# Mutating a minibinder against a Bdellovibrio chemoreceptor zinc-binding domain protein

The surface this binder covers is almost entirely helical, a patch of leucine, methionine, tyrosine and alanine side chains mixed with polar ones, including several glutamates. It belongs to a chemoreceptor zinc-binding domain-containing protein from Bdellovibrio, possibly just one domain of it. An 80-residue minibinder lays its first two helices against the patch.

Target sequence: MKTNDIVLAHAKYKLSLRNFVENGSELQVPDEDLLFWLRDNKRSLSHLPAFQHLEKEHEAFCNYVSAVLTLVDAGQRSQARELIKSEMFVLLSEEIVSSIAVLERAAK

Starting binder: MSALEVFEILMKNQPKIRDILSKLSPEQKQRVLQAIVIVIMYAAKHNDDDDDDEESRRARRKFLEAALDIHAILDEHLKQ

This is the structural model for those sequences.
Amino acid sequence: MKTNDIVLAHAKYKLSLRNFVENGSELQVPDEDLLFWLRDNKRSLSHLPAFQHLEKEHEAFCNYVSAVLTLVDAGQRSQARELIKSEMFVLLSEEIVSSIAVLERAAK
Amino acid sequence: MSALEVFEILMKNQPKIRDILSKLSPEQKQRVLQAIVIVIMYAAKHNDDDDDDEESRRARRKFLEAALDIHAILDEHLKQ
């Protein structure tokens, strides 16, 4: 999967999460494309600081999403909605996209 | 301070938090964002401080450490 594809998959996942929280629509598979990409590339890329940074950012993002899903499951949909609209969620996502770009340059 | 109170403080101060984060080094920004996520996870999963098993005590400790880290950074910027 190319880096453009994983950035697109990440964006699609965020839209799916928002629809789930706001409308109760079916939640697509979690941000697995980035997870699998990191796993598949760890052996060749884990020496790069940008890869290590991306791994930590992805972990933080997944934990944030876990908190959102826990709130929805507990009937706290208003708070879950606030979390996905927050500047903190935006920043976590921007850091992932930025790190993918840095990693792409470093891997060349 | 309870996890819900910290959660509400974070939500009510989002523009200030974003501004502070934009001034940090990439490493500091990552550390603060991870601490914020720990606070949010704890707030989402627990509202009962009466749990006394080892896992609950460890999670509470991590939450308190993360909250102190966030407070220290915010307090430093308020002095500027």

All structures and effects here come from computation, with no experimental measurement. Each step mutates the template, meaning the best design so far, and is compared with it.

## Ser22Arg and Met41Asn

What do a new charge and a new amide bring? The binder's Ser22, on helix 1, has no steady target contact, while Met41, on helix 2, packs against target Asn63.

The modelled interface improves, and the pair enters the template. Arg22 finds no steady partner, but Asn41 hydrogen-bonds to the backbone of Asn63. That bond may be the benefit, though the mutations are not tested separately.

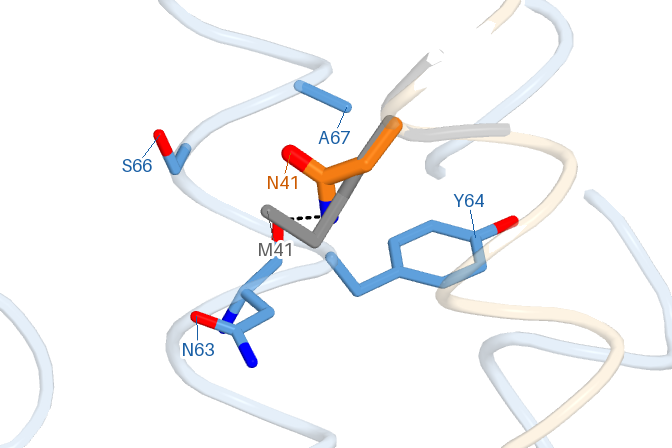
Met41Asn beside target Asn63, Tyr64, Ser66 and Ala67, with the old side chain gray, the new one orange and target residues blue. These views use one predicted model apiece and draw its polar contacts as dashes; a bond that most other predictions lack is treated as absent in the text.

## Pro26Ile and Val37Phe

Can helix 2 take more bulk? Pro26 only grazes target His53, and Val37 rests on target Ala60, Asn63 and Tyr64.

This variant underperforms badly in silico. No reliable pose emerges, perhaps because a phenyl ring cannot fit so close to the target helix, although Ile26 could share the blame.

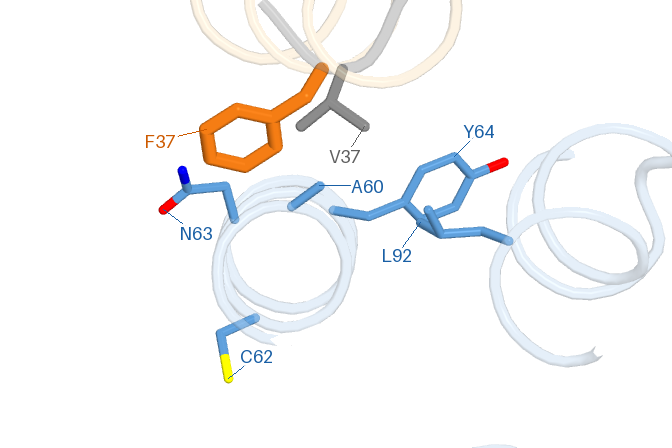
Val37Phe, laid onto the earlier pose, near target Ala60, Asn63, Tyr64 and Leu92.

## Arg18Lys and Pro26Val

Is one positive side chain as good as another? Arg18, on helix 1, packs against target Glu87 and Leu91 and forms a salt bridge with Glu87. Pro26 brushes target His53.

The pair is expected to hurt. Lys18 keeps the bridge and the Leu91 contact but no longer packs on Glu87, while Val26 hardly reaches His53. Arginine's broad, flat tip may cover the glutamate better.

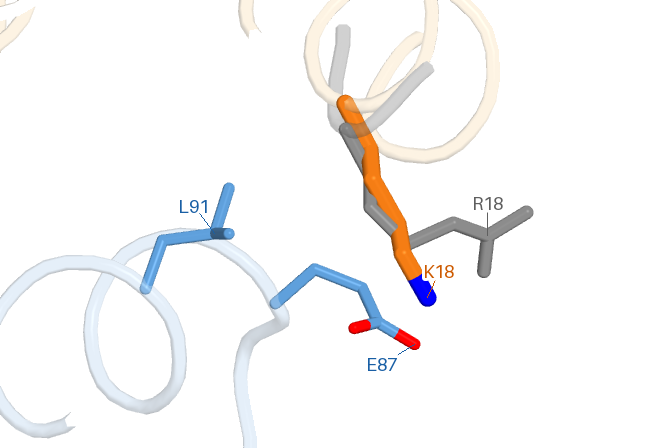
Arg18Lys with target Glu87 and Leu91.

## Gln14Glu and Ile40Leu

How much do near-identical shapes differ? Gln14, on helix 1, touches target Ser86 and Glu87 and hydrogen-bonds to the latter's backbone. Ile40, on helix 2, sits against target Tyr64, Leu83 and Met88.

The modelled interface deteriorates sharply, leaving no trustworthy pose. Glutamate cannot donate glutamine's hydrogen bond and brings negative charge toward Glu87, a plausible cause. Leucine's different branching may also matter.

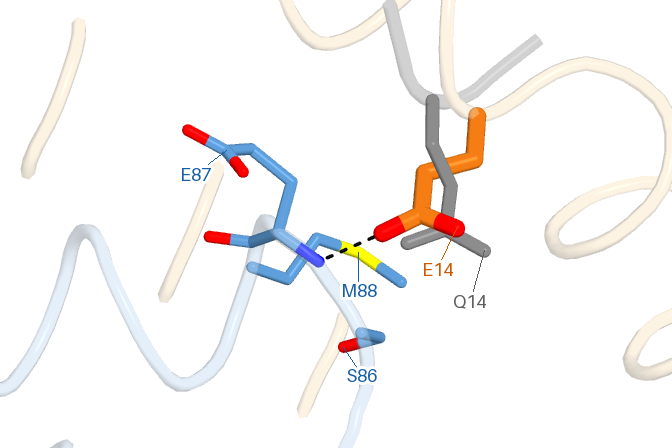
Gln14Glu beside target Ser86, Glu87 and Met88.

## Ile40Met

Would a flexible chain suit the hydrophobic cluster of target Tyr64, Leu83 and Met88, where Ile40 rests?

The mutation is predicted to be harmful. Met40 keeps Leu83 and Met88 but loses Tyr64, and the binder's Gln30 stops packing on target His53. In this template, branched isoleucine seems to fill the space better.

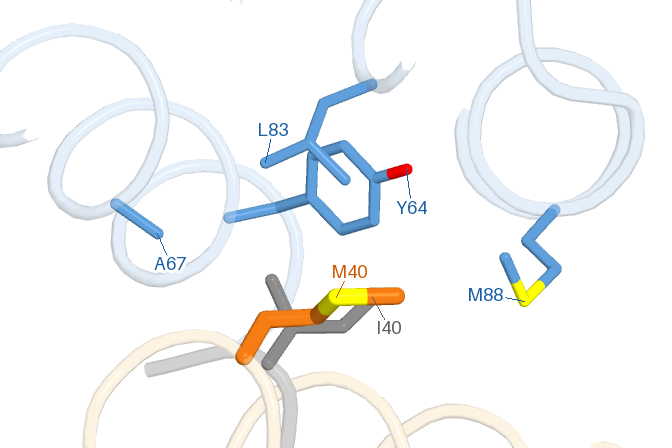
Ile40Met among target Tyr64, Ala67, Leu83 and Met88.

## Gln30Arg

What happens with a longer, charged residue early in helix 2? Gln30 packs against target His53 and Lys56, hydrogen-bonding to both the side chain and backbone of His53.

Arginine outperforms glutamine in silico and joins the template. It retains the packing and side-chain bond with His53 but gives up the rest, and binder Leu33 loses target Leu92. These contacts don't explain the gain, though attraction to nearby target Glu57 might.

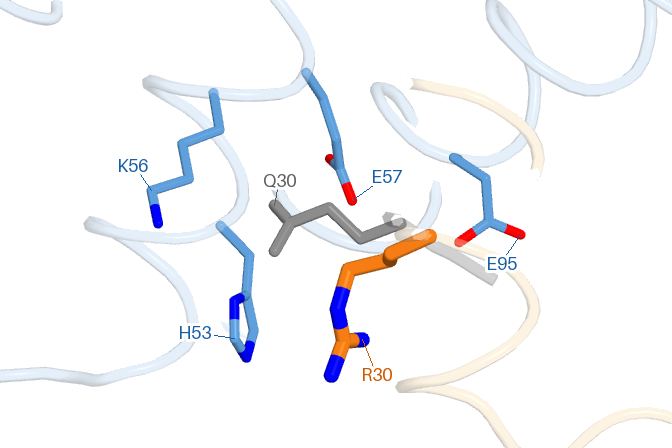
Gln30Arg near target His53, Lys56, Glu57 and Glu95.

## Leu33Tyr and Ile40Phe

Do aromatic rings suit the hydrophobic face of helix 2? Leu33 touches target Leu91, and Ile40 meets target Tyr64, Leu83 and Met88.

Together they are predicted to be very harmful, and the binder finds no dependable placement. Either ring could be too large for the gap between the proteins.

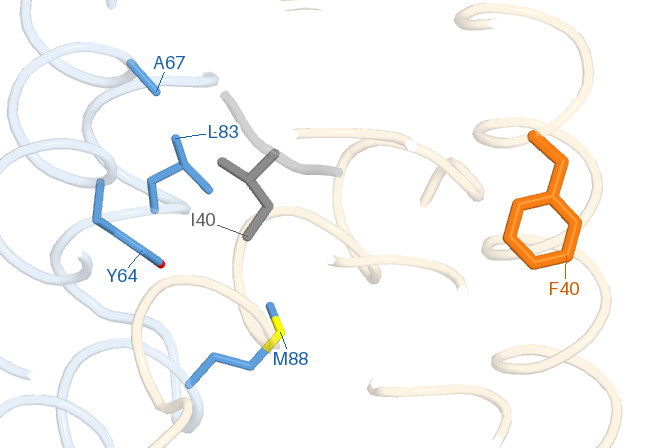
Ile40Phe, overlaid on the earlier pose, with target Tyr64, Ala67, Leu83 and Met88.

## Leu21Val

What does removing one carbon do? Leu21, on helix 1, leans on target Leu91.

The change is expected to help, so the template takes it. Val21 still touches Leu91, and now the binder's Arg22 does too. The shorter side chain may let this end of the helix settle closer.

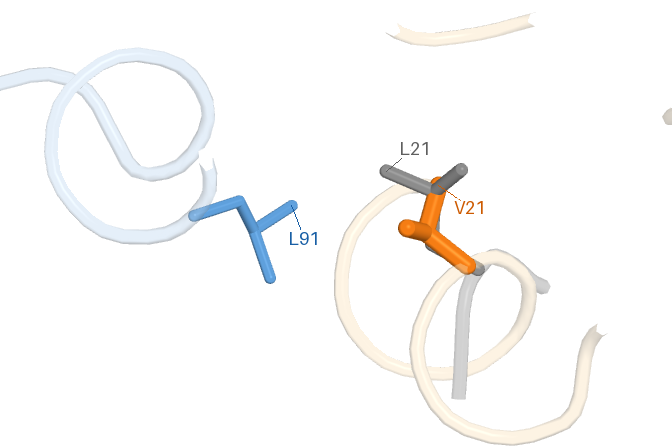
Leu21Val against target Leu91.

## Lys29Arg and Val37Ala

How does helix 2 respond when one residue grows and another shrinks? Lys29 packs and forms a salt bridge with target Glu95. Val37 contacts target Ala60, Asn63, Tyr64 and Leu92.

The modelled interface improves, and both mutations are kept. Arg29 preserves the bridge, Ala37 touches only Ala60, and binder Leu33 gains Glu95. Alanine may allow a closer approach, or arginine may pair better with the glutamate.

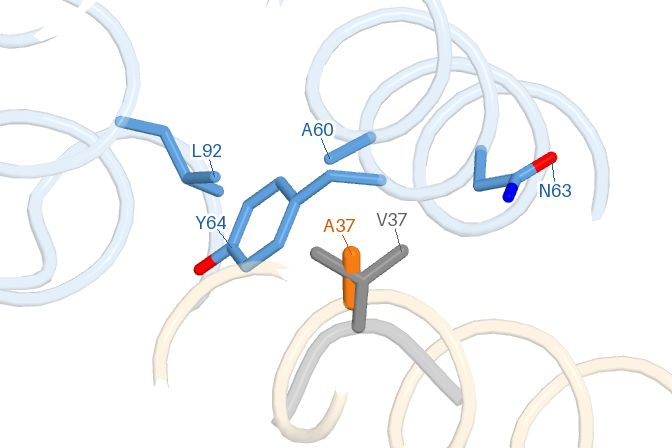
Val37Ala facing target Ala60, Asn63, Tyr64 and Leu92.

## Phe7Ala, Pro15Tyr, Gln34Arg and Ala67Val

What comes of mutating all three helices? On helix 1, Phe7 packs against target Leu83 and Pro15 has no steady partner. Gln34, on helix 2, skims target Lys56 and Ala60, while the binder's own Ala67, on helix 3, makes no lasting contact.

The combination outperforms the template in silico and replaces it. Tyr15 packs on target Glu87, and binder Met11 gains target Ser86 and Met88. Ala7 and Val67 have no steady contacts, and Arg34 remains marginal. Removing a mid-helix proline may steady helix 1, but no single mutation can be credited.

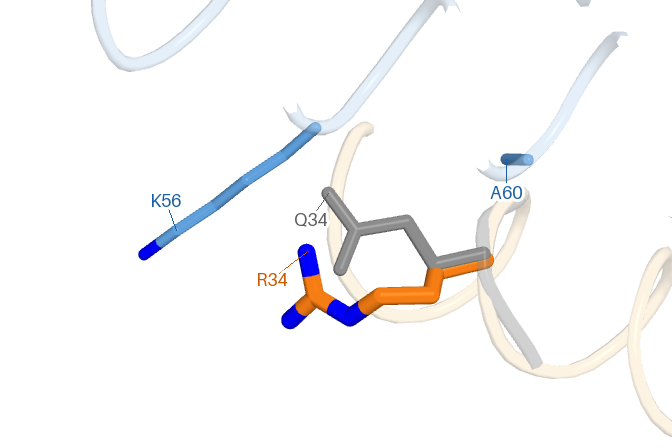
Gln34Arg near target Lys56 and Ala60.

## Gln14Arg, Arg30Gln, Ala37Val and Asn41Met

What if three starting residues return alongside a new arginine? Gln14 hydrogen-bonds to the backbone of target Glu87, Arg30 engages target His53 and Glu57, Ala37 touches target Ala60, and Asn41 bonds to the backbone of target Asn63.

The set is expected to hurt severely, with no credible pose. The restored residues gave a pose in the starting design, which casts suspicion on Arg14, although their surroundings have since changed.

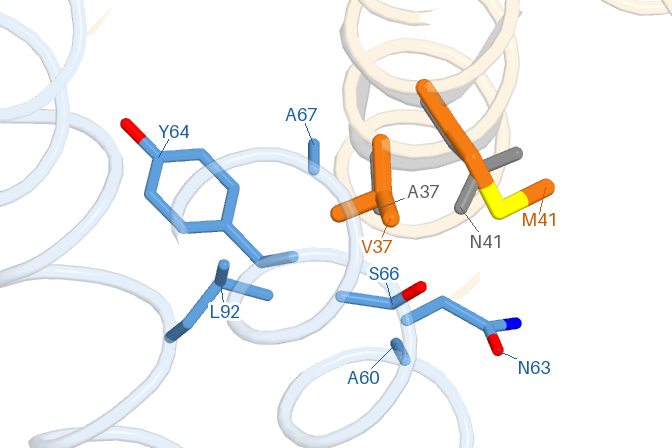
Ala37Val and Asn41Met near target Ala60, Asn63, Tyr64, Ser66, Ala67 and Leu92.

## Arg18Leu

Is packing enough at position 18? Arg18 lies against target Glu87 and Leu91, forming a salt bridge to the glutamate.

Leucine underperforms in silico. It touches both residues but cannot form the bridge, and binder Arg22 slips off Leu91. Taken with the lysine variant, this suggests the site favors charge and packing together.

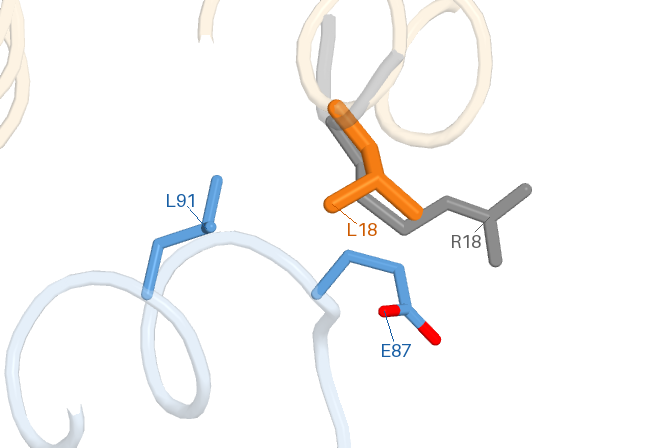
Arg18Leu with target Glu87 and Leu91.

## Arg30Asn and Asn41Thr

Can smaller polar residues do the same work? Arg30 hydrogen-bonds to target His53 and packs on it and Glu57. Asn41 packs against target Asn63 and bonds to its backbone.

The modelled interface deteriorates. Asn30 scarcely reaches the target, and Thr41 keeps the backbone bond without the packing. Binder Arg34 also comes near the like-charged target Lys56, and Arg22 loses target Leu91. Shorter reach is a likely cause.

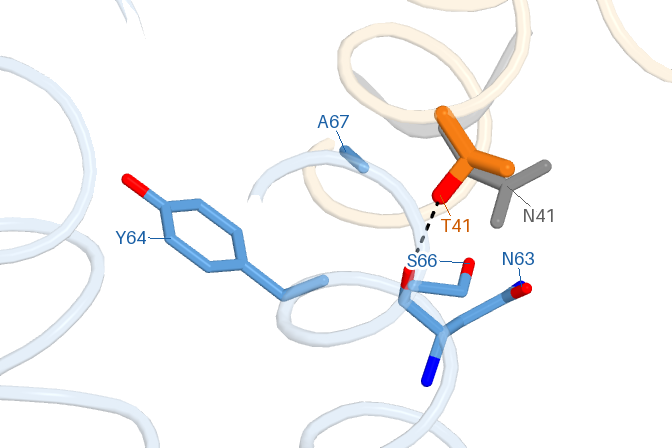
Asn41Thr beside target Asn63, Tyr64, Ser66 and Ala67.

## Val21Ala, Arg22Val, Leu33Glu and Ile40Lys

How does the interface handle rearranged charges? Val21, Arg22 and Leu33 all touch target Leu91. Arg22 by now also bridges to target Glu94, Leu33 meets target Glu95, and Ile40 rests on target Tyr64 and Leu83.

The predicted harm is large, and no convincing pose remains. Burying charges at 33 and 40 is probably costly, and valine cannot bridge to Glu94, but the effects can't be separated.

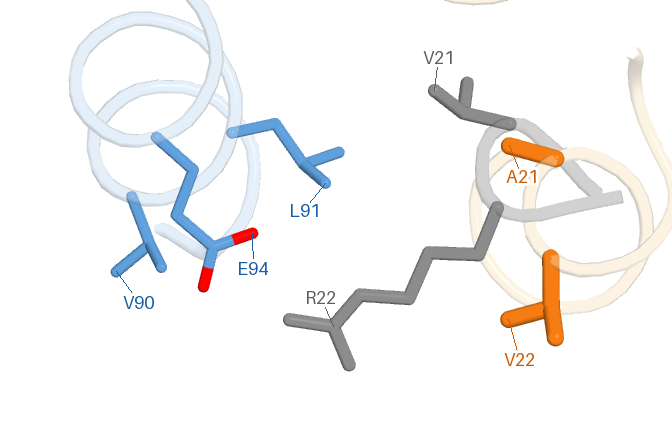
Arg22Val and Val21Ala, placed on the earlier pose, near target Val90, Leu91 and Glu94.

## Met11Leu

Does branching matter here on helix 1? Met11 packs against target Glu82, Ser86 and Met88.

The swap is predicted to be harmless but no better, so the template stays. Leu11 trades Ser86 for Leu83, apparently an even exchange.

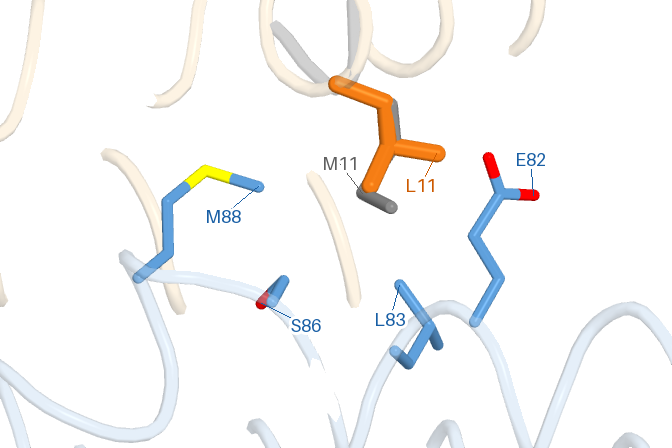
Met11Leu among target Glu82, Leu83, Ser86 and Met88.

## Glu8Asn and Met11Leu

What if that leucine comes with one less negative charge on helix 1? Glu8 has no steady partner, and Met11 touches target Glu82, Ser86 and Met88.

In silico, the result is about level with the template, and neither mutation is kept. Leu11 makes the same trade, while Asn8 stays unengaged.

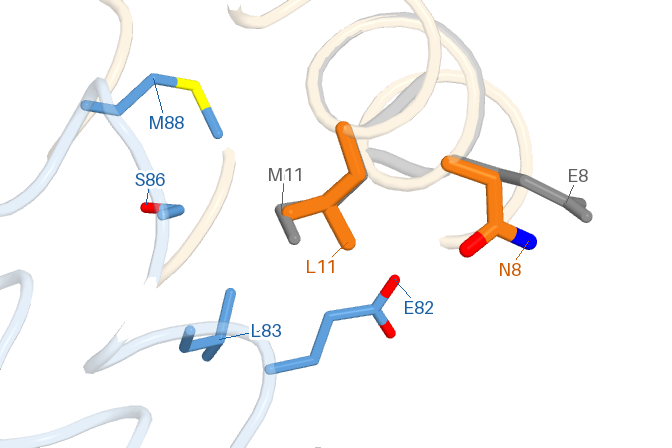
Met11Leu, made together with Glu8Asn, near target Glu82, Leu83, Ser86 and Met88.

## Glu55Arg

Does a charge reversal on helix 3 register? The binder's Glu55 has no steady target contact.

The modelled interface is essentially unchanged, as is the template. Arg55 also lacks a partner, probably being too distant to matter.

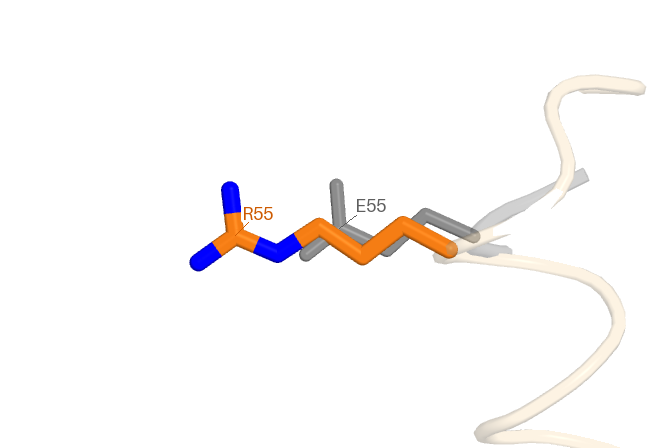
Glu55Arg, with no target residue close enough to draw.

## Ala37Asn

Is there room for an amide where Ala37 touches target Ala60?

Asparagine underperforms by a wide margin in silico. It hydrogen-bonds to the Ala60 backbone and packs on target Asn63 and Tyr64, but binder Arg22 loses target Leu91 and binder Lys45 loses target Ser66. Extra bulk here may shift the binder, costing more than the local contacts return.

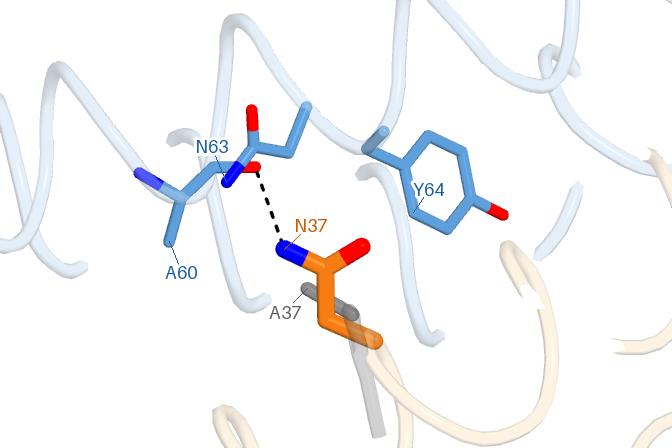
Ala37Asn against target Ala60, Asn63 and Tyr64.

## Ile40Met and Asp52Asn

How does methionine fare in this template, paired with a loop mutation? Ile40 packs on target Tyr64 and Leu83, while Asp52 has no steady contact.

The pair is expected neither to help nor to hurt, and is left out. Met40 touches Tyr64 and Met88, and Asn52 stays free. Binder Asn41 gains a hydrogen bond to target Ser66, while Lys45 loses Ser66 and Arg18 loses target Leu91. Methionine's earlier cost may therefore depend on its surroundings, or Asn52 may offset it.

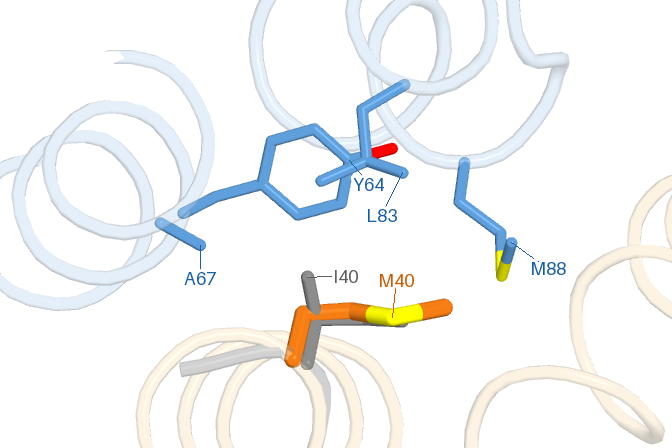
Ile40Met with target Tyr64, Ala67, Leu83 and Met88.

## The resulting design

The best design is the template from the step that introduced Phe7Ala, Pro15Tyr, Gln34Arg and Ala67Val. It also carries Leu21Val, Ser22Arg, Lys29Arg, Gln30Arg, Val37Ala and Met41Asn. It far outperforms the starting binder in silico, and its interface is predicted with confidence.

Final binder: MSALEVAEILMKNQYKIRDIVRKLSPEQRRRVLRAIAIVINYAAKHNDDDDDDEESRRARRKFLEAVLDIHAILDEHLKQ

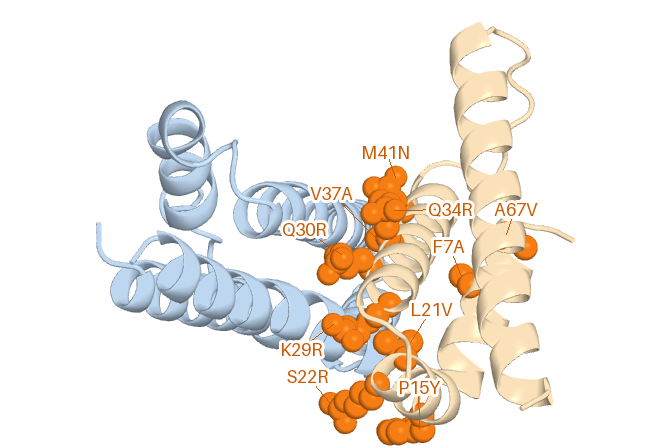
The final complex, with the target pale blue, the binder pale orange and side chains that differ from the start as orange spheres.

## What this target wants

The predictions favor a nonpolar center of moderately sized side chains. Binder Leu10, Met11 and Ile36 cover target Met88, with leucine equally acceptable at 11. Val21 and Leu33 meet target Leu91, and Ile40 fits against target Tyr64 and Leu83. Alanine at 37 and 44 lies close to target Ala60 and Ala67, respectively.

Around that center, the models favor arginines at binder positions 18, 22, 29 and 30, facing target Glu87, Glu94, Glu95 and His53 with Glu57, respectively. Neutral amides at 14 and 41 hydrogen-bond to the target backbone. Tyr15 adds packing on target Glu87, and Lys45 bonds to target Ser66.

The clearest predicted liabilities are asparagine at 37 and loss of the positive charge at 18. Aromatic rings at 33, 37 or 40 and charges at 14, 33 or 40 also look worth avoiding, though each was tried only alongside other mutations.